One loop tyrosine stood out at this site on RlpA, an endolytic peptidoglycan transglycosylase from Pseudomonadota: two consecutive residues of the starting nanobody both leaned on it. All structures and binding changes described here were computed from predicted interfaces, and none was measured.

Target sequence: MHWTGWLASGLALTCGIASADAATQGPKRFSGIAAFYDTNYAGRTASGERYDPNKFTAAHRTLPFGTRLRVVDTRTKRSVVVVINDRGPFTKGRVIDLSLAAAKALRMTTRGLIKVTAIEQPAAFTTAAKPQAR

Starting nanobody: QVQLVESGGGLVQAGGSLRLSCAASGIIFHNGRRAWYRQDPGKQRALVARIRYDGSLKYDDSVKGRFTISRDNAKNTVHLQMNSLKPEDTAVYYCNAKLGLRSPDYWGQGTQVTVSS

Co-folded model of the target and the binder:
């Protein structure tokens, strides 16, 4: 209901709006268990890119490829920004698989599994997003 | 549970056409690798056609120009249009999906295609 105060600039209000619409939803966020690419994975991710253990990437079941997430370890409060380029995990309770580099940045590789909150970020402007010619 | 279900197989005369379909349930496959394999008796499964997320295609040389793989993301299905069928195309055809690098391969139960001379 406090959200409707945000719409107060449009006081000639649409009757019956009691829920968020797309314009009033905050950044999507979710919580759960994070794992990581814990062995020498080789090959292409679901996006068609080759997996690069040194890039800050992640797998998610449904988020669009290219989505940026801030992933926060709920215990240590360390965070890292990753880009979704793969699909998974498919284990109940697990919500994201982190690249090796992202897992190292969170210092979570010995623990293997951590509780995280992931928060969608605005698209970053980058010059590194050139398509592979091959 | 993830399930892949093939349909559209059967008996057809040489030179004829069939359209195979693979419906997926339990998970949306629209962003993963989708493929068709076939298996002759006593042999290993062999790739027939594959489509990746970016739309890139690969065909076995024996089917190029005759077979077309396509994907309908809205229906979570993949198809194999098989034209100009030959008796050597007789096999069990399997639909395959791989969702991501850490996921297993998923397989359908297979559908028989028989091409009579």
């Amino acid at each position: 209901m406090h959200w409707t105060g945000w719409l107060a600039s449009g006081l000639a209000l649409t009757c019956g709006i009691a829920s968020a619409d797309a314009a009033t939803q905050g950044p999507k966020r979710f919580s759960g268990i994070a794992a990581f690419y814990d062995t020498n994975y080789a090959g292409r991710t679901a996006s068609g890119e080759r997996y690069d253990p040194n890039k800050f990437t992640a797998a998610h079941r449904t988020l669009p490829f290219g989505t940026r997430l801030r992933v926060v370890d709920t215990r240590t409060k360390r965070s890292v920004v990753v880009v979704i380029n793969d699909r998974g995990p498919f284990t109940k309770g697990r919500v994201i698989d982190l690249s090796l580099a992202a897992a190292k940045a969170l210092r979570m590789t010995t623990r293997g599994l951590i509780k995280v909150t992931a928060i969608e970020q605005p698209a970053a402007f980058t010059t590194a997003a050139k398509p592979q010619a091959r | 549970q993830v399930q892949l279900v093939e349909s559209g197989g059967g008996l057809v005369q040489a030179g004829g056409s069939l359209r195979l379909s693979c419906a997926a349930s339990g998970i949306i496959f629209h962003n993963g690798r989708r493929a068709w394999y076939r298996q002759d008796p006593g042999k290993q499964r062999a790739l027939v056609a594959r489509i990746r997320y970016d739309g890139s295609l690969k065909y076995d040389d024996s089917v190029k120009g005759r077979f077309t793989i396509s994907r309908d993301n809205a229906k979570n299905t993949v198809h194999l249009q098989m034209n100009s069928l030959k008796p050597e195309d007789t096999a069990v055809y399997y639909c395959n999906a791989k969702l991501g690098l850490r996921s297993p391969d998923y397989w359908g139960q297979g559908t028989q295609v028989t091409v009579s001379s």

Numbering runs sequentially along each chain, without an antibody scheme. The tyrosine was target Y41, and its partners were L101 and R102 in the binder's CDR3, flanked by L99 and S103 on target F90. Binder N31 in CDR1 and Y53 in CDR2 both rested on target F65. Each mutant was built from and compared with the parent sequence, the best design up to that point.

## Mutant 1: N31V + G100S

All told, the N31V + G100S mutant was predicted to bind more weakly. Binder V31 gave up the asparagine's contact with target F65. In CDR3, S100 gained a hydrogen bond to the backbone of target R87, but binder R102 lost its bond to the backbone of target F36. Replacing the glycine may have shifted the loop.

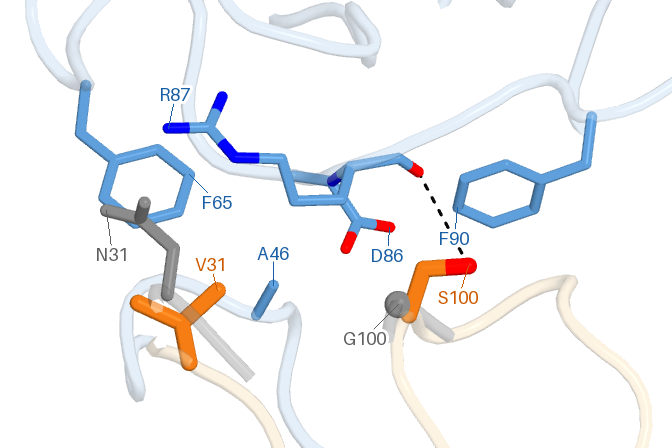
G100S and N31V near target A46, F65, D86, R87 and F90, with old side chains gray, new ones orange and target residues blue. Only one of the repeated predictions is pictured each time, with dashes for its possible hydrogen bonds; a bond that most other predictions lack is treated as absent in the text.

## Mutant 2: L101F + Y106K

In the L101F + Y106K mutant, predicted recognition of the target was far poorer, with no reliable pose. Binder L101 had nestled among target Y37, Y41, G43 and Y51, whereas Y106 only grazed target F90. A rigid ring crowding the leucine's pocket seemed the likelier cause.

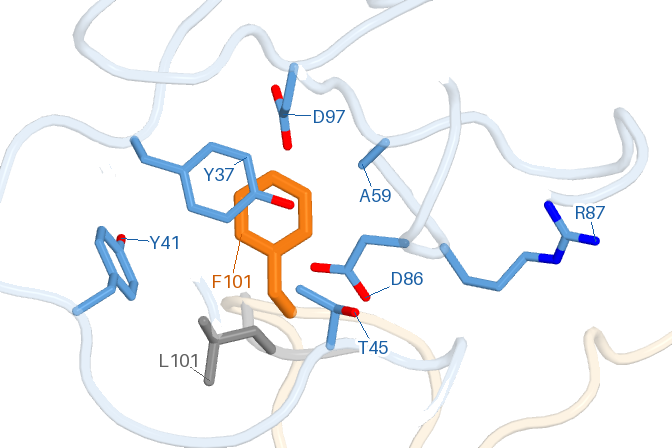
L101F, laid onto the parent's pose, near target Y37, Y41, T45 and D86.

## Mutant 3: R52W + L101P

The computed effect of R52W + L101P on binding was strongly negative, and the binder could not be placed with confidence. Tryptophan removed a CDR2 positive charge near target R44. Proline lacks an amide hydrogen and constrains the backbone, so it may have disrupted both the leucine's packing and its backbone hydrogen bond to target D86.

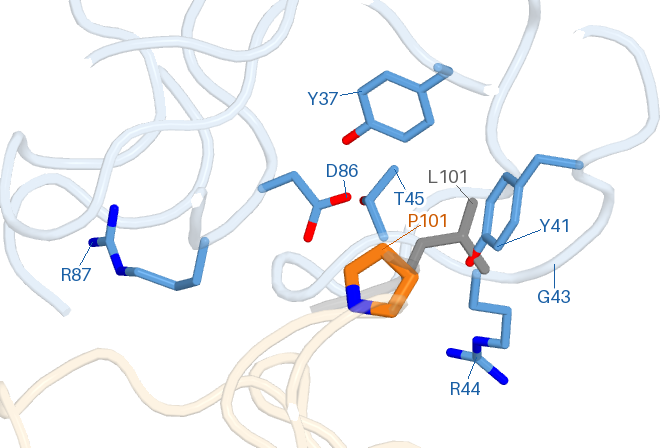
L101P near target Y37, Y41, G43 and D86.

## Mutant 4: R52W + R102K

For R52W + R102K, predicted affinity improved, and this became the parent sequence. Binder W52 packed against target R44 and G48 where like charges had faced each other, and binder S56 gained a hydrogen bond to that arginine. K102 kept the salt bridge to target D97, the bond to F36 and the tyrosine packing. It lost the target D38 salt bridge and Y41 hydrogen bond, but also the like-charge approach to target R94.

Either substitution may have helped by easing repulsion. With W52 evidently tolerated, proline looked responsible for the previous result.

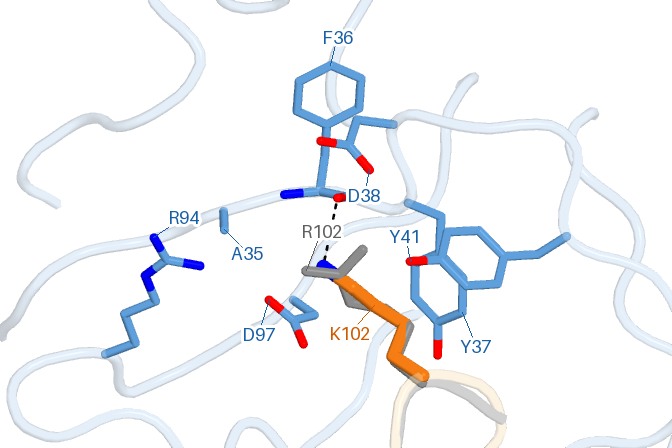
R102K near target F36, Y37, D38, Y41, R94 and D97.

## Mutant 5: G100R + S103A

G100R + S103A was expected to weaken the complex greatly, and no dependable pose emerged. Binder G100 had lain close to target A46, D86 and R87, where an arginine would bring bulk and a repelling charge. Alanine also trimmed the serine that rested on target F90, so the two effects could not be separated.

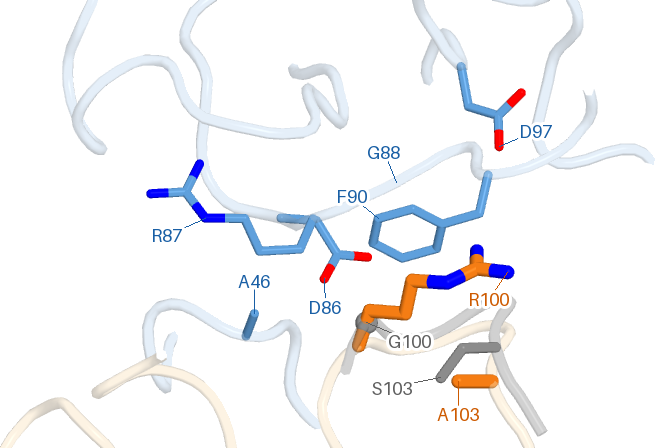
G100R and S103A near target A46, D86, R87 and F90.

## Mutant 6: L99F + L101M

Overall, the L99F + L101M mutant bound more weakly in the prediction. Binder F99 stayed on target F90, and binder F29 gained contacts with target R61 and F90. M101 kept the backbone bond to target D86 but traded target Y37 and G43 for R44 and T45, while binder K102 lost its bond to target F36. The unbranched methionine may have seated the loop differently.

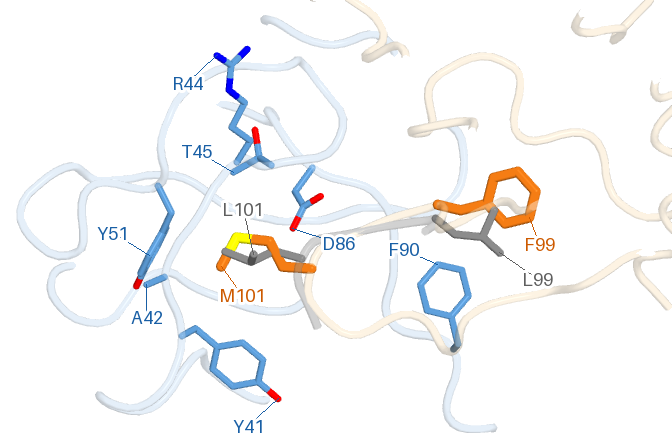
L101M and L99F near target Y41, R44, T45, Y51, D86 and F90.

## Mutant 7: L99F + K102T

With L99F + K102T, modelled recognition of the target was poorer. Binder F99 again packed on target F90. T102 still touched target Y37 and Y41, but the short, neutral side chain gave up the D97 salt bridge and the F36 hydrogen bond, which plausibly contributed to the decline.

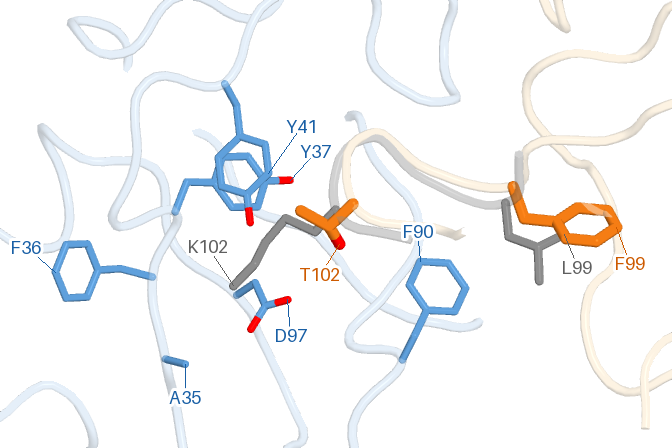
K102T and L99F near target F36, Y37, Y41, F90 and D97.

## Mutant 8: Y53R + G100E

The predicted effect of Y53R + G100E was sharply negative, leaving no trustworthy pose. Arginine replaced the binder ring that had covered target S47 and F65. Glutamate put bulk and negative charge where the glycine had approached target D86. Either could have unsettled the interface.

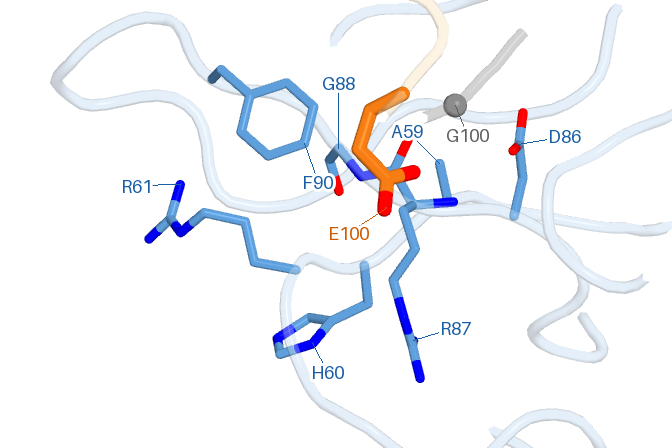
G100E, laid onto the parent's pose, near target R61, D86, R87 and F90.

## Mutant 9: Y53V + L101W

Computed affinity for Y53V + L101W fell far below that of the parent sequence, and the binder's placement became uncertain. Valine offered less surface to target S47 and F65, and tryptophan was probably too large for the leucine's place among the target tyrosines.

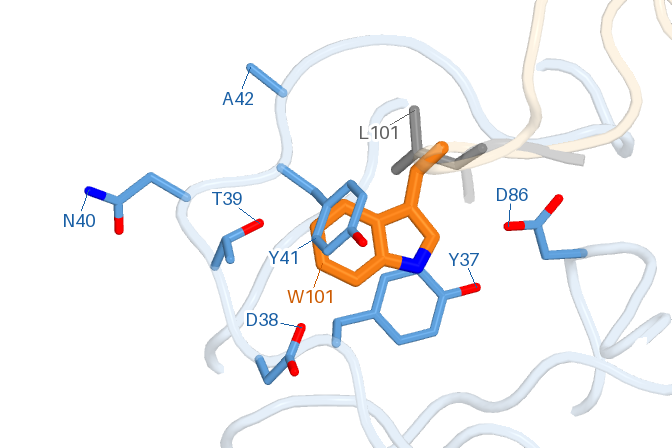
L101W, laid onto the parent's pose, near target Y37, D38, Y41 and D86.

## Mutant 10: R34M + K102Q

R34M + K102Q was expected to weaken the complex. Binder position 34, in CDR1, made no lasting target contact with either side chain. Q102 hydrogen-bonded to target Y41 and D97, but the salt bridge and the bond to target F36 were gone. Neutral hydrogen bonds apparently could not replace the lysine's charge.

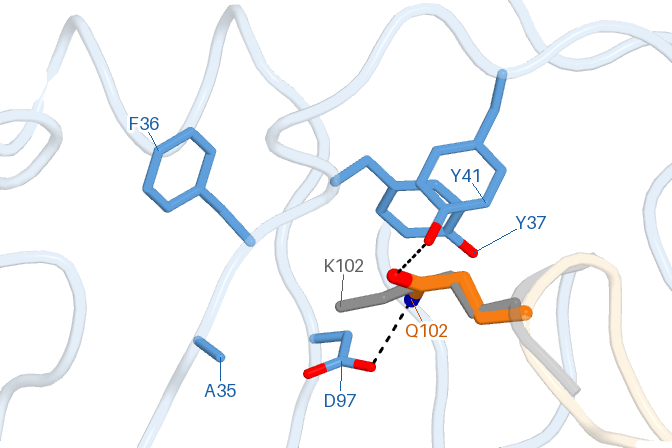
K102Q near target F36, Y37, Y41 and D97.

## Mutant 11: I28Y + W52I

Taken together, I28Y + W52I gave weaker predicted binding. In CDR1, Y28 lost the isoleucine's contact with target R61, and in CDR2, I52 no longer reached target R44 or G48. The pose moved, bringing binder I27 onto target F90 and breaking the bond from binder S56 to target R44. The broad tryptophan ring may have helped hold CDR2 in place.

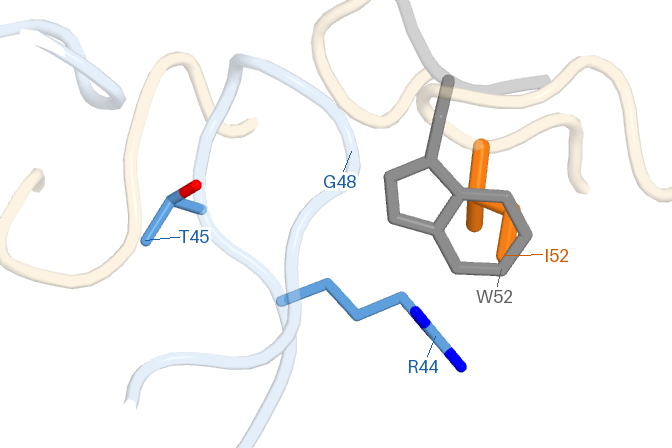
W52I near target R44, T45 and G48.

## Mutant 12: G100L + L101F

In the G100L + L101F mutant, computed recognition was much poorer, and no convincing pose was found. Both substitutions enlarged the stretch of CDR3 that ran past target D86 and R87 into the tyrosine pocket. As before, the likely problem was lack of room.

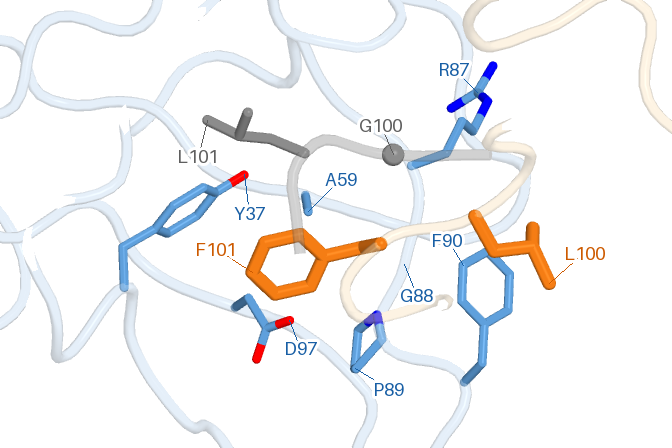
L101F and G100L, laid onto the parent's pose, near target Y37, R87, F90 and D97.

## Mutant 13: W52N + K102L

The modelled effect of W52N + K102L on binding was heavily negative, with no settled pose. Asparagine removed the binder ring that had lain against target R44 and G48, while leucine offered no charge to target D97. Losing both supports together may explain the size of the drop.

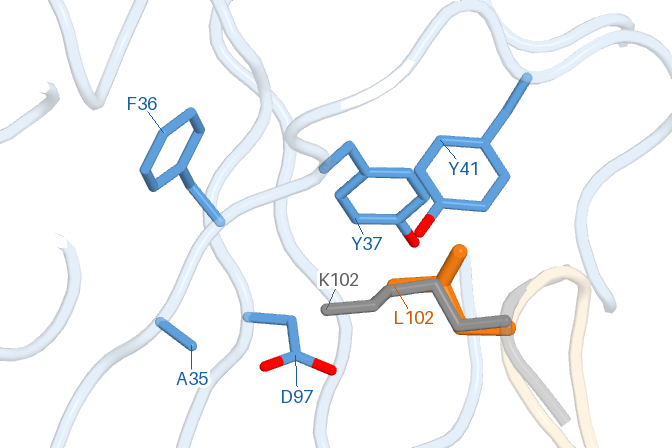
K102L near target F36, Y37, Y41 and D97.

## Mutant 14: L99N + K102D

Predicted affinity for L99N + K102D declined steeply from the parent sequence, and the pose was unresolved. Polar asparagine replaced the binder leucine on target F90. Aspartate reversed the charge facing target D97, presumably turning attraction into repulsion.

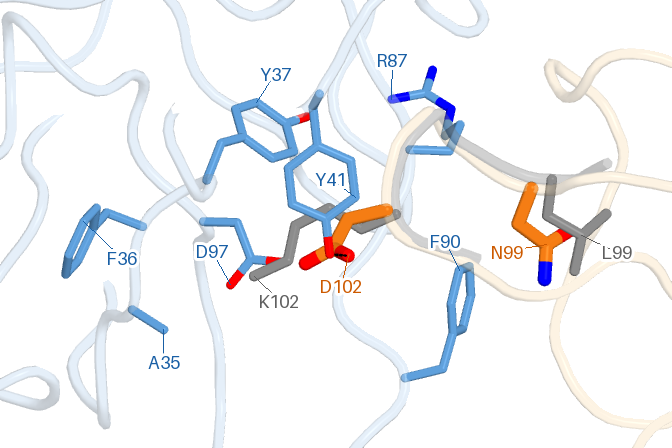
K102D and L99N near target Y37, Y41, F90 and D97.

## Mutant 15: S56F + L101D

S56F + L101D was expected to weaken the complex severely, and it yielded no credible pose. Phenylalanine removed the binder hydroxyl that had bonded to target R44. Aspartate would have put a negative charge among the target tyrosines and beside D86, probably the greater cost.

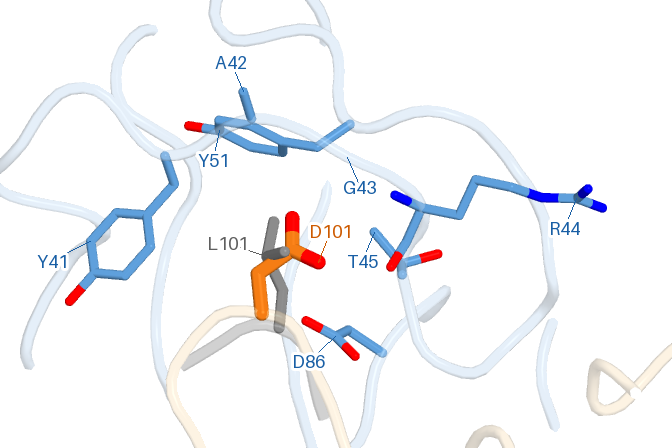
L101D, laid onto the parent's pose, near target Y41, G43, Y51 and D86.

## Mutant 16: N31D + G32A

All told, the N31D + G32A mutant was predicted to bind more strongly, and it became the parent sequence. Both original CDR1 residues had by now only brushed target A46. Binder D31 packed against target F65 and R87 and formed a salt bridge with the arginine, while A32 made no persistent contact. The charge pair was the likeliest benefit, although alanine may also have steadied the loop.

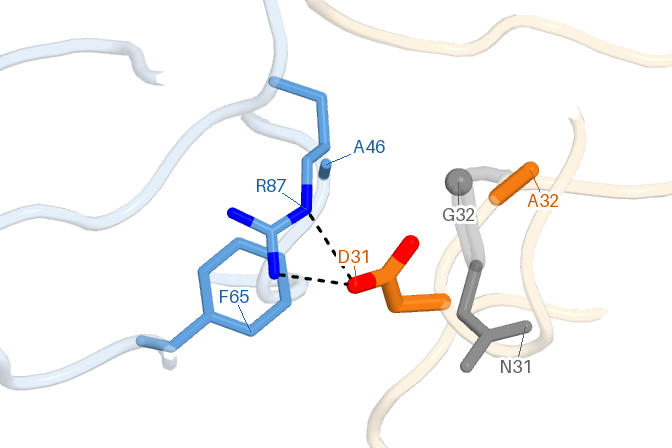
N31D and G32A near target A46, F65 and R87.

## Mutant 17: S56Y + L99Y

With S56Y + L99Y, predicted recognition of the target was poorer. Binder Y56 packed against target R44 in place of the serine's hydrogen bond, and Y99 remained on target F90. As with phenylalanine, a ring at binder position 99 found no new partner, but the contacts did not establish which substitution was costly.

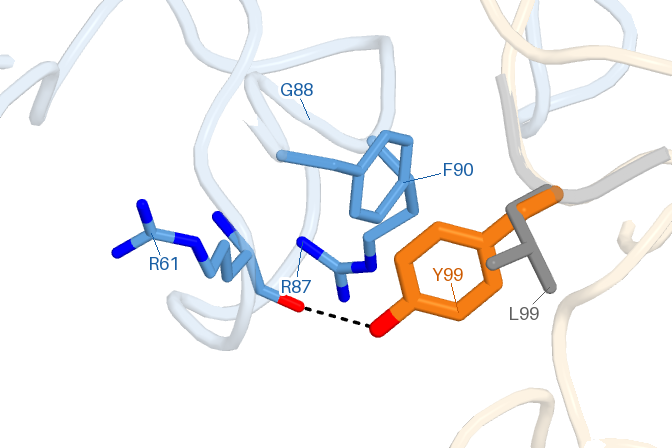
L99Y near target R61, R87, G88 and F90.

## Mutant 18: R34M + S56V

The computed effect of R34M + S56V on binding was positive, and both substitutions were kept. Binder V56 gave up the hydrogen bond to target R44 and packed on target R134. That arginine also met binder W52 and formed a salt bridge with binder D54, while binder D31 left target F65.

Binder M34 again made no steady contact, so the new cluster was the more visible explanation, though an indirect effect remained possible. Target R134 ends the sequence shown and may be mobile, which called for caution.

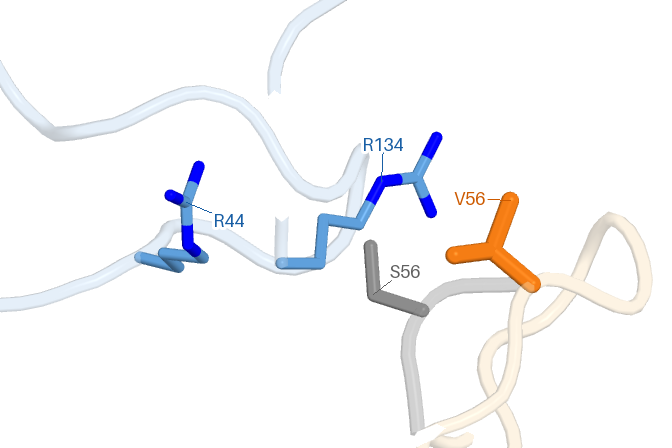
S56V near target R44 and R134.

## The resulting design

Mutant 18 was the best design overall, carrying N31D + G32A + R34M + R52W + S56V + R102K. Its interface was modelled with confidence, and its predicted binding was far better than that of the starting nanobody.

Final nanobody: QVQLVESGGGLVQAGGSLRLSCAASGIIFHDARMAWYRQDPGKQRALVARIWYDGVLKYDDSVKGRFTISRDNAKNTVHLQMNSLKPEDTAVYYCNAKLGLKSPDYWGQGTQVTVSS

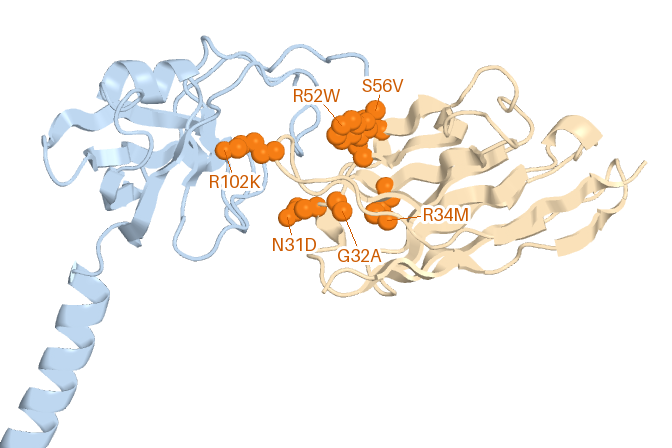
The whole final complex, with the target pale blue, the binder pale orange and the side chains that differ from the start as orange spheres.

## What the predictions favored

Substitutions always came in pairs, so preferences at single positions remained inferences. The predictions favored a CDR3 core with glycine at 100 beside target D86 and R87, leucine at 101 among target Y37, Y41 and Y51, and a long, positive side chain at 102 reaching target D97. Binder L99 and S103 on target F90, and Y53 on target S47 and F65, were never improved upon.

Around that core, the predictions favored partners for the target's arginines: aspartate at binder position 31 for R87, tryptophan at 52 for R44 and, more tentatively, D54 with valine at 56 for R134. They argued against any side chain at binder position 100, against replacing L101, especially with a ring or an acid, and against a neutral or acidic residue at 102. Aromatic residues at 56 or 99 and smaller ones at 52 also appeared only in mutants predicted to bind more weakly.